Scientist: Spore coat protein Z, from Bacillaceae, offers a strand edge with backbone groups to hydrogen-bond, flanked by both greasy and charged side chains. How does a 94-residue minibinder satisfy that mixture?

The target sequence is: MSLFNECGKASNHSDNHCNSCICNMLRKLTAGRIVDIILSGEDFTNLVFTCFDSKTCCATFLDETSTFIADCNKIEAIRLVNG

The starting design is: GPSIRAILAALLRANGIDQDPDVLYHFKDDETLILDFPATPGLPGETTIIHAENLPPAPATEAVPGDINARKAQATLELVQRLIERERRLRRAQ

Backbone model:
């Protein structure tokens, strides 16, 4: 049940440049989780997390029907529902 | 100069956020604030991870002059205040 996480296969041997708290959380986050993020001062809501690539530090999200990719080191805030 | 964490901790205290029973927060590290809103009946809990170092700094003012760490701490405080107000609105809608 982790097919979405396999698109970039999370690595336990992460590079030192993906070590922020947000990057580490994304590394463990289940694909399909709905999140909100703040990036470059702009709030992006109701995104579906799909995968995280530790090699590039890129997190991939779906915004309704569009895909967008963010460098986890640049994400300013991430909000998620517990449980 | 003082760190973002040190300035932000003082700002949160000065604005009474550490005394608000509906707001739980802690610093994960010197750059990261974790803000938790616990679940209530009809409203699931939420967690926000804020990487204060990445926030655009607030504009300089007489109270927060040109120090970059102070302006990032101020921007973080303002975000926290907006998130608290969002949570209050959600709880009222229940």
């Amino acid at each position: 049940m982790s097919l979405f996480n396999e698109c970039g296969k999370a690595s336990n041997h992460s590079d030192n440049h993906c070590n922020s708290c947000i990057c580490n959380m994304l590394r463990k986050l289940t694909a399909g989780r709905i999140v909100d993020i703040i990036l470059s001062g702009e709030d992006f809501t109701n995104l579906v997390f799909t995968c995280f690539d530790s090699k590039t530090c890129c997190a991939t999200f779906l915004d309704e029907t569009s895909t967008f990719i963010a460098d986890c080191n640049k994400i300013e805030a991430i909000r998620l529902v517990n449980g | 100069g003082p760190s973002i964490r040190a300035i932000l901790a003082a700002l949160l205290r000065a604005n009474g956020i550490d005394q608000d029973p509906d707001v739980l927060y802690h610093f994960k590290d010197d750059e990261t604030l974790i803000l938790d809103f616990p679940a209530t009946p009809g409203l699931p809990g939420e967690t926000t991870i804020i990487h204060a170092e990445n926030l655009p700094p607030a504009p300089a003012t007489e109270a927060v002059p040109g120090d970059i760490n102070a302006r990032k701490a101020q921007a973080t405080l303002e975000l926290v205040q907006r998130l608290i107000e969002r949570e209050r609105r959600l709880r009222r809608a229940q």

Colleague: It lays its third strand along the target's, with backbone hydrogen bonds from binder G45, T47, I49 and H51 to target N82, L80, I78 and E76, respectively. A loop follows, and the binder's second helix reaches target I38 and R79. All the structures and binding effects here are computed by a model, and none is measured in a laboratory.

Scientist: Each variant is compared with the working design, the best so far. What does the binder substitution I49V do?

Colleague: Predicted binding is reduced. I49 reaches from the third strand to target C21, I22, M25 and I78. Valine keeps the backbone bond but, being one carbon shorter, touches only I78. That suggests this hydrophobic patch needs the longer side chain.

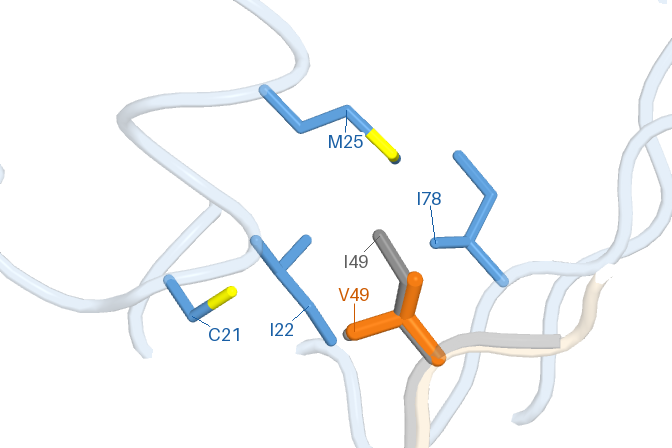
I49V beside target C21, I22, M25 and I78, with the old side chain gray, the new one orange and target residues blue. In every panel, a dashed line is a polar contact in that particular model; only those that persist from model to model count as bonds in the text.

Scientist: And N54H, in the loop after that strand?

Colleague: That variant is predicted to bind far worse. Like asparagine, histidine hydrogen-bonds to the backbone of target N73 and I75 and rests against E76. It even adds contact with N73, while binder P56 settles against E76. The contacts don't explain the drop, though the ring may fit less comfortably than a small amide.

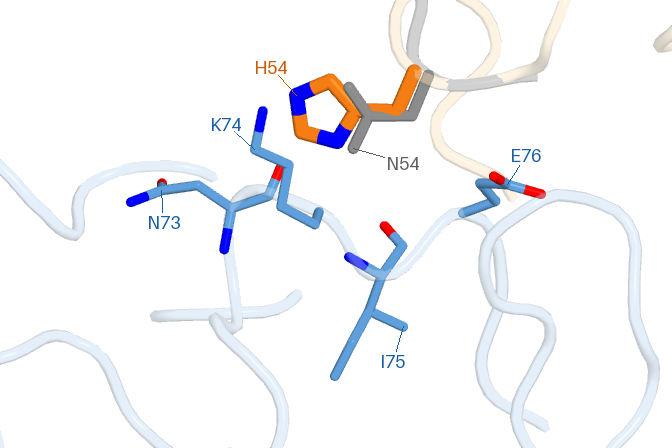
N54H with target N73, K74, I75 and E76.

Scientist: What about P56R, further along the loop?

Colleague: Predicted binding is essentially unchanged. Proline only grazes target G41 and E76, whereas arginine lies against S40 and G41 and hydrogen-bonds to the S40 backbone. Perhaps the cost of ordering a long, flexible side chain offsets those contacts.

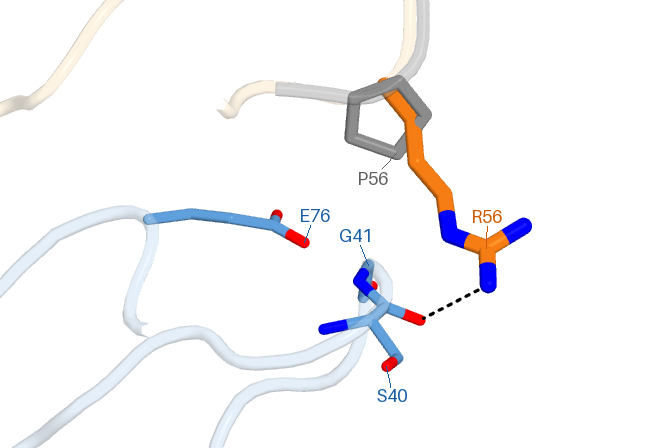
P56R with target S40, G41 and E76.

Scientist: How does I49N fare?

Colleague: It is far less likely to bind, by the model, which finds no reliable arrangement for the complex. Isoleucine covers a nonpolar patch, where an amide would presumably shed water without finding good hydrogen-bond partners. Together with valine, this argues that position 49 needs both reach and hydrophobicity.

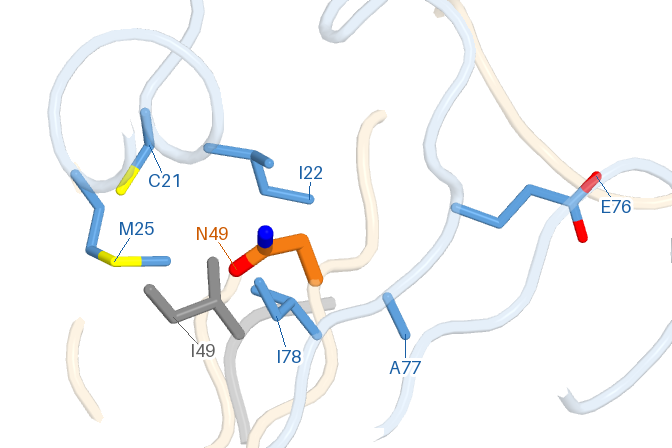
I49N laid onto the earlier design's pose, with target C21, I22, M25, E76, A77 and I78.

Scientist: What happens with T48V, next door?

Colleague: Predicted binding is improved, and this becomes the working design. Both residues lie against target R79, and binder T47 gains a backbone hydrogen bond to target N82. Valine swaps a hydroxyl for a methyl, which plausibly suits the hydrocarbon stem of arginine while preserving the branched shape that strands favor.

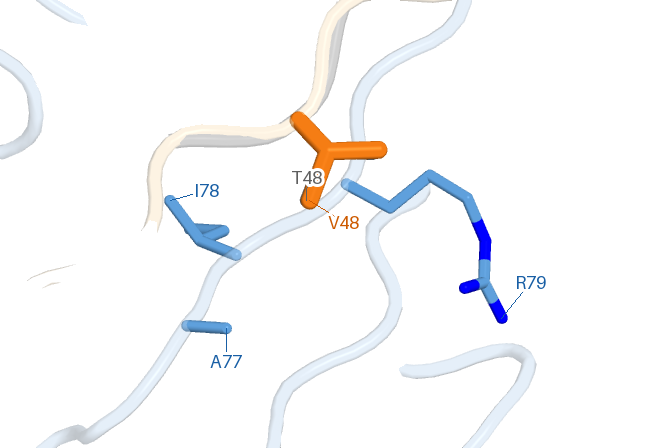
T48V with target A77, I78 and R79.

Scientist: And E46K, at the start of the strand?

Colleague: The substitution is predicted to be deleterious. Glutamate touches target R79 and V81, and lysine keeps only R79. It also brings a positive charge to an area already holding target R79 and binder R86, so repulsion may contribute.

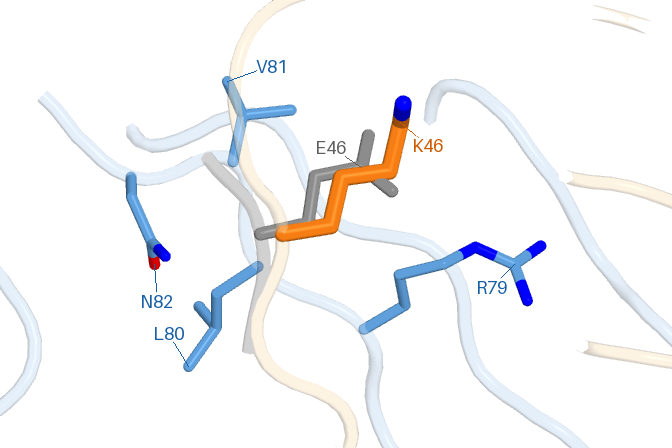
E46K with target R79, L80, V81 and N82.

Scientist: What does P56Q do?

Colleague: It is far inferior by the score. Glutamine trades proline's glancing contacts for one with target S40, and binder T47 loses its backbone bond to target N82. Losing proline's rigidity can hardly be the whole reason, since arginine is tolerated, and the size of the drop remains unexplained.

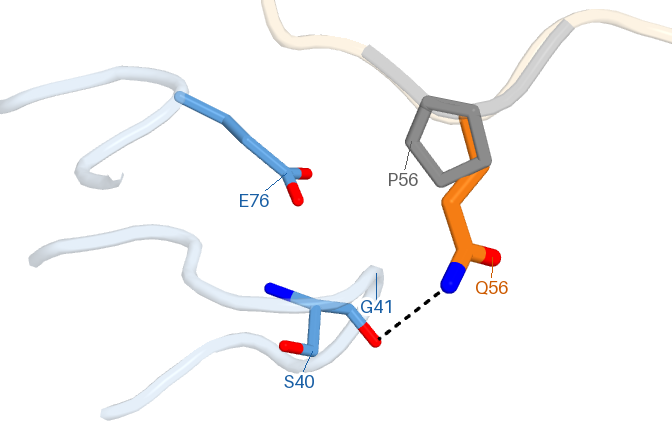
P56Q with target S40, G41 and E76.

Scientist: How about E46Y together with H51A?

Colleague: The pair is predicted to be neutral. Tyrosine keeps target R79 but loses V81, and alanine preserves the backbone bond to target E76. Binder R82 gains a salt bridge with target D43, while binder R86 leaves R79 and T47 loses its backbone bond to target N82. Gains and losses may cancel, but the two substitutions can't be judged separately.

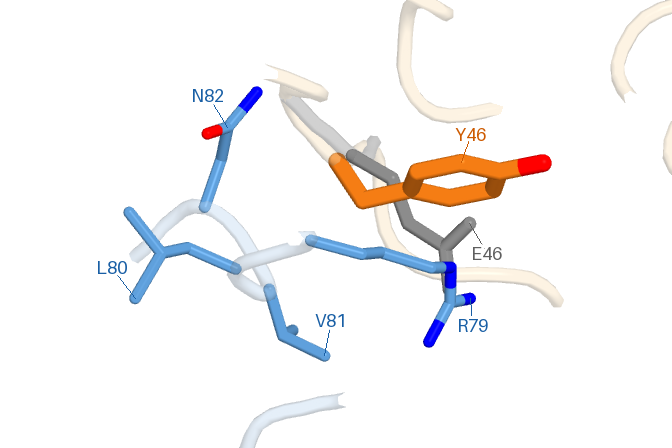
E46Y with target R79, L80, V81 and N82.

Scientist: And N54H combined with L55K in the loop?

Colleague: This variant is predicted to bind worse. Lysine keeps leucine's contact with target E76 and adds a salt bridge to it. However, histidine loses asparagine's hydrogen bonds to the target's N73 and I75 backbone and its contact with K74, and binder I49 slips off target I22. Histidine is the likelier cause, given its earlier result, but lysine's own effect is unknown.

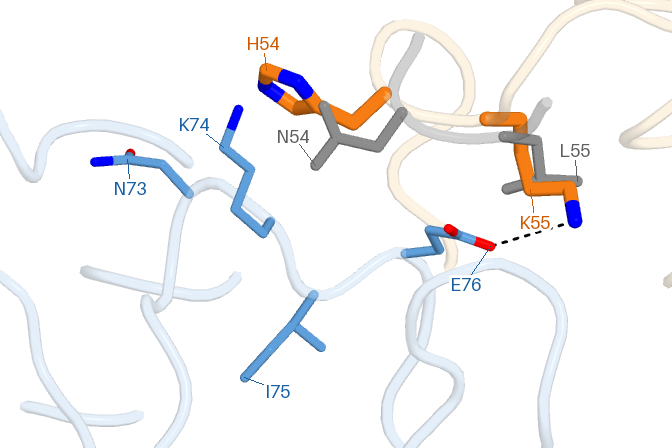
N54H and L55K with target N73, K74, I75 and E76.

Scientist: What of P56Y?

Colleague: Predicted binding is sharply reduced, and the model cannot place the binder with confidence. Proline only brushes target G41 and E76, so there is little contact to lose. A bulky ring might crowd the site or upset the loop, but without a dependable structure that is conjecture.

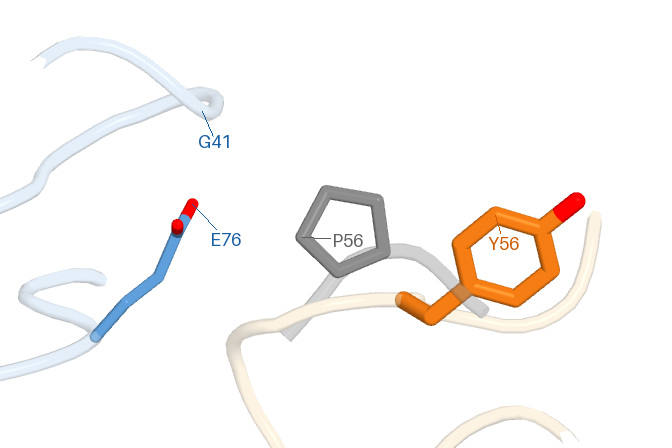
P56Y laid onto the earlier design's pose, with target G41 and E76.

Scientist: What about H51N with V64A?

Colleague: The combination is superior by the score, so both join T48V in the working design. Asparagine keeps the strand's backbone bond to target E76, and loop position 64 has no consistent target contact with either side chain. The contacts don't account for the gain, and neither substitution can take the credit alone.

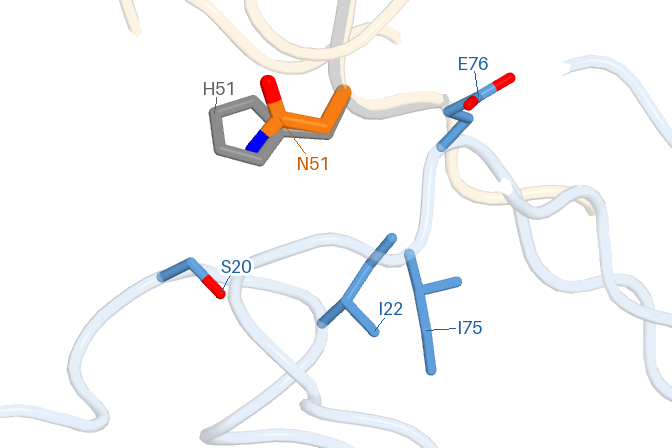
H51N with target S20, I22, I75 and E76.

Scientist: And D29S, on the first strand?

Colleague: Predicted binding is about the same. Aspartate just skims target C21, and serine has no lasting contact. The charge at this peripheral position seems to matter little.

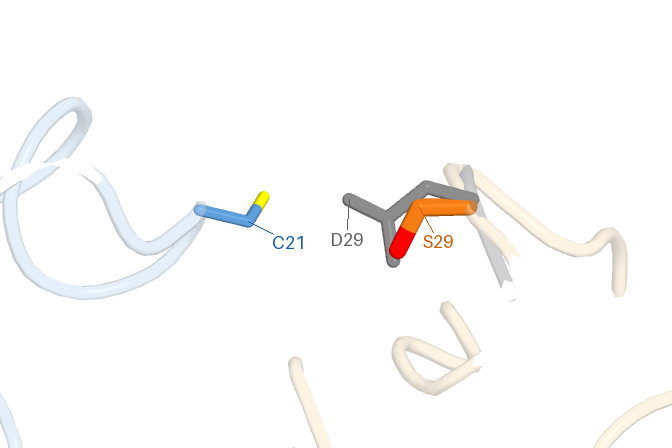
D29S with target C21.

Scientist: How does its neighbor do with K28E?

Colleague: That variant is more likely to bind, by the model, and the substitution is carried forward. In the working design, lysine only just reaches target C21, whereas glutamate rests against it. No salt bridge appears, so the benefit may come from closer packing or a broader effect of reversing the charge.

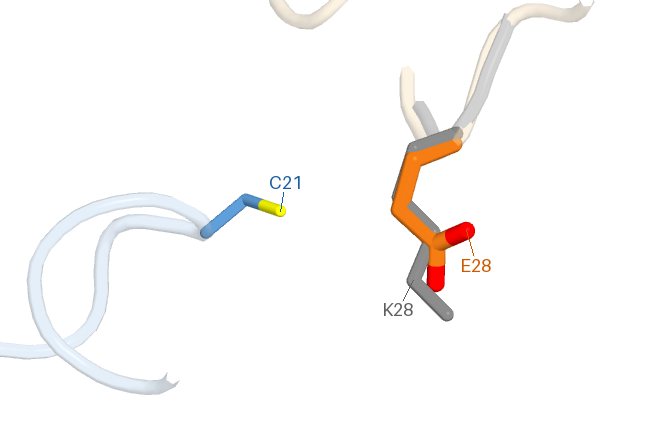
K28E with target C21.

Scientist: What does L55Q do?

Colleague: It is predicted to be neutral. Leucine lies against target E76, while glutamine hydrogen-bonds to that residue's backbone and binder P56 moves in against it. One kind of contact apparently substitutes for the other, so leucine stays.

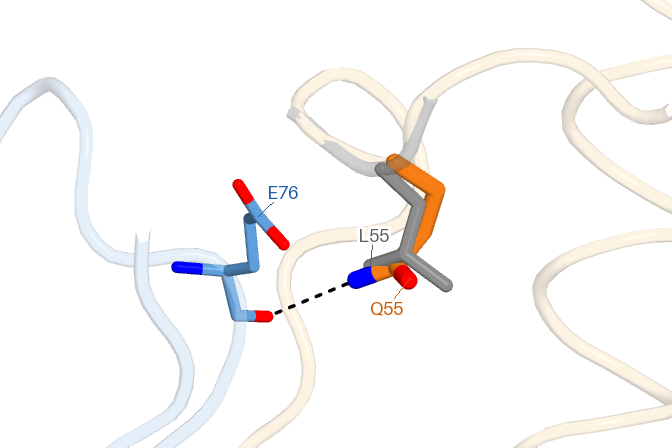
L55Q with target E76.

Scientist: And V48P with L55I?

Colleague: Together they are predicted to bind far worse, with no trustworthy model of the complex. Valine and leucine otherwise contact target R79 and E76, respectively. Proline lacks an amide hydrogen and bends the backbone, so it could well disrupt the pairing strand, though a contribution from isoleucine can't be excluded.

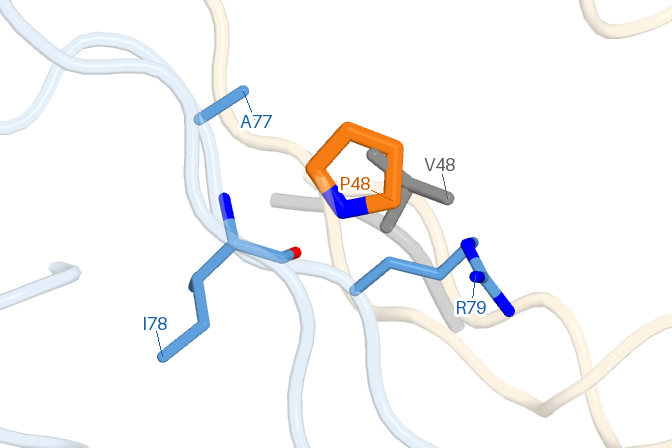
V48P laid onto the earlier design's pose, with target A77, I78 and R79.

Scientist: What happens with E46Q?

Colleague: Predicted binding is effectively unchanged. In the working design, glutamate now forms a salt bridge with target R79. Glutamine replaces it with a hydrogen bond and still touches R79 and V81, although binder R86 loses contact with R79. A neutral polar partner seems sufficient here.

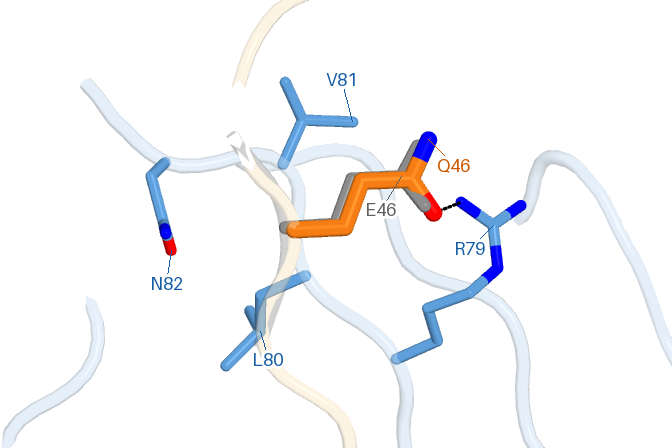
E46Q with target R79, L80, V81 and N82.

Scientist: How about E46L with L55E?

Colleague: The pair is predicted to be strongly deleterious. Leucine still touches target R79 and V81 but cannot form the salt bridge, and the new glutamate sits near the like charge of target E76. Either could be costly. New salt bridges from binder R86 to target D43 and binder E87 to target R79 evidently don't compensate, nor does contact between binder I50 and target A77.

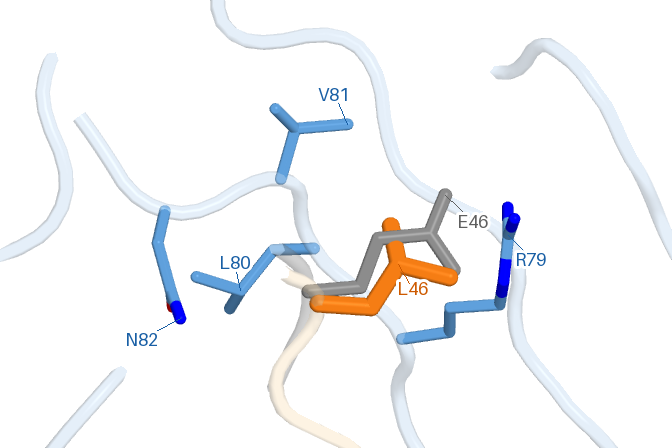
E46L with target R79, L80, V81 and N82.

Scientist: And P56L?

Colleague: It is about level with the working design by the score. Proline scarcely meets target E76, while leucine lies against S40 and G41. As with arginine, extra contact there brings no predicted gain, and proline is retained.

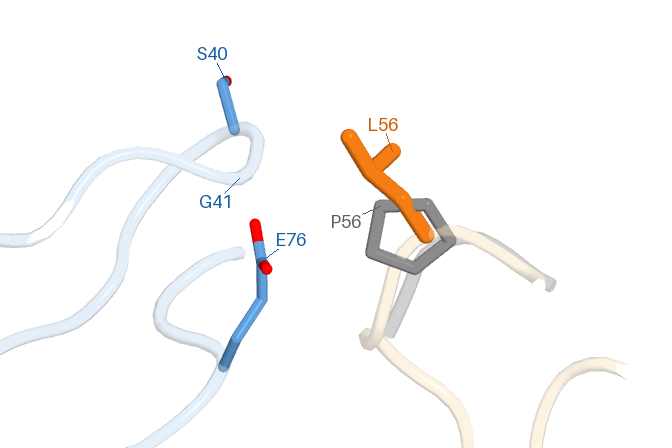
P56L with target S40, G41 and E76.

Scientist: Which design comes out best overall?

Colleague: The one carrying K28E, T48V, H51N and V64A. It is predicted to bind far better than the starting design, and its interface is modelled with confidence.

Its sequence is: GPSIRAILAALLRANGIDQDPDVLYHFEDDETLILDFPATPGLPGETVIINAENLPPAPATEAAPGDINARKAQATLELVQRLIERERRLRRAQ

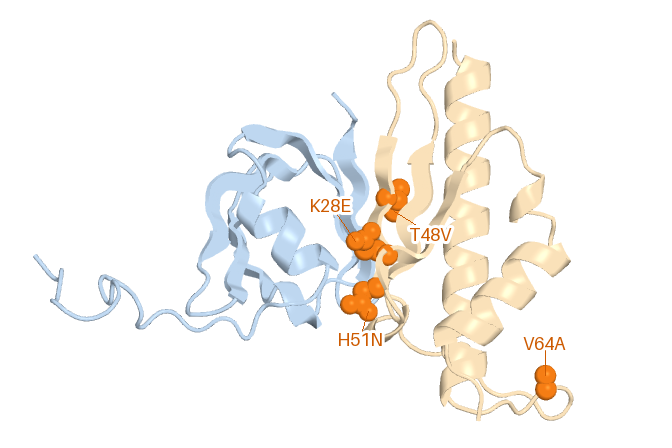
The whole final complex, with the target pale blue, the binder pale orange and side chains that differ from the start as orange spheres.

Scientist: So what does this target want from a binder?

Colleague: The predictions favor an intact strand, binder residues 45 to 51, paired with the target's edge from E76 to N82. Binder position 49 needs isoleucine's hydrophobic reach toward target I22, M25 and I78, and position 48 prefers valine to threonine against target R79. At 46, glutamate or glutamine gives R79 a polar partner. In the loop, asparagine at 54 bonds to the target's backbone, and leucine or glutamine at 55 sits well beside target E76. Glutamate is favored over lysine at 28, near target C21, while N51 and A64 are supported only as a pair.

The predictions argue against valine or asparagine at binder position 49, lysine at 46, histidine at 54, and glutamine or tyrosine at 56, where nothing tried beats proline. Proline within the strand, and an acid at 55 combined with leucine at 46, also look risky, though that evidence comes from double substitutions. Above all, they favor preserving the strand pairing and hydrophobic fit over adding contacts at the rim.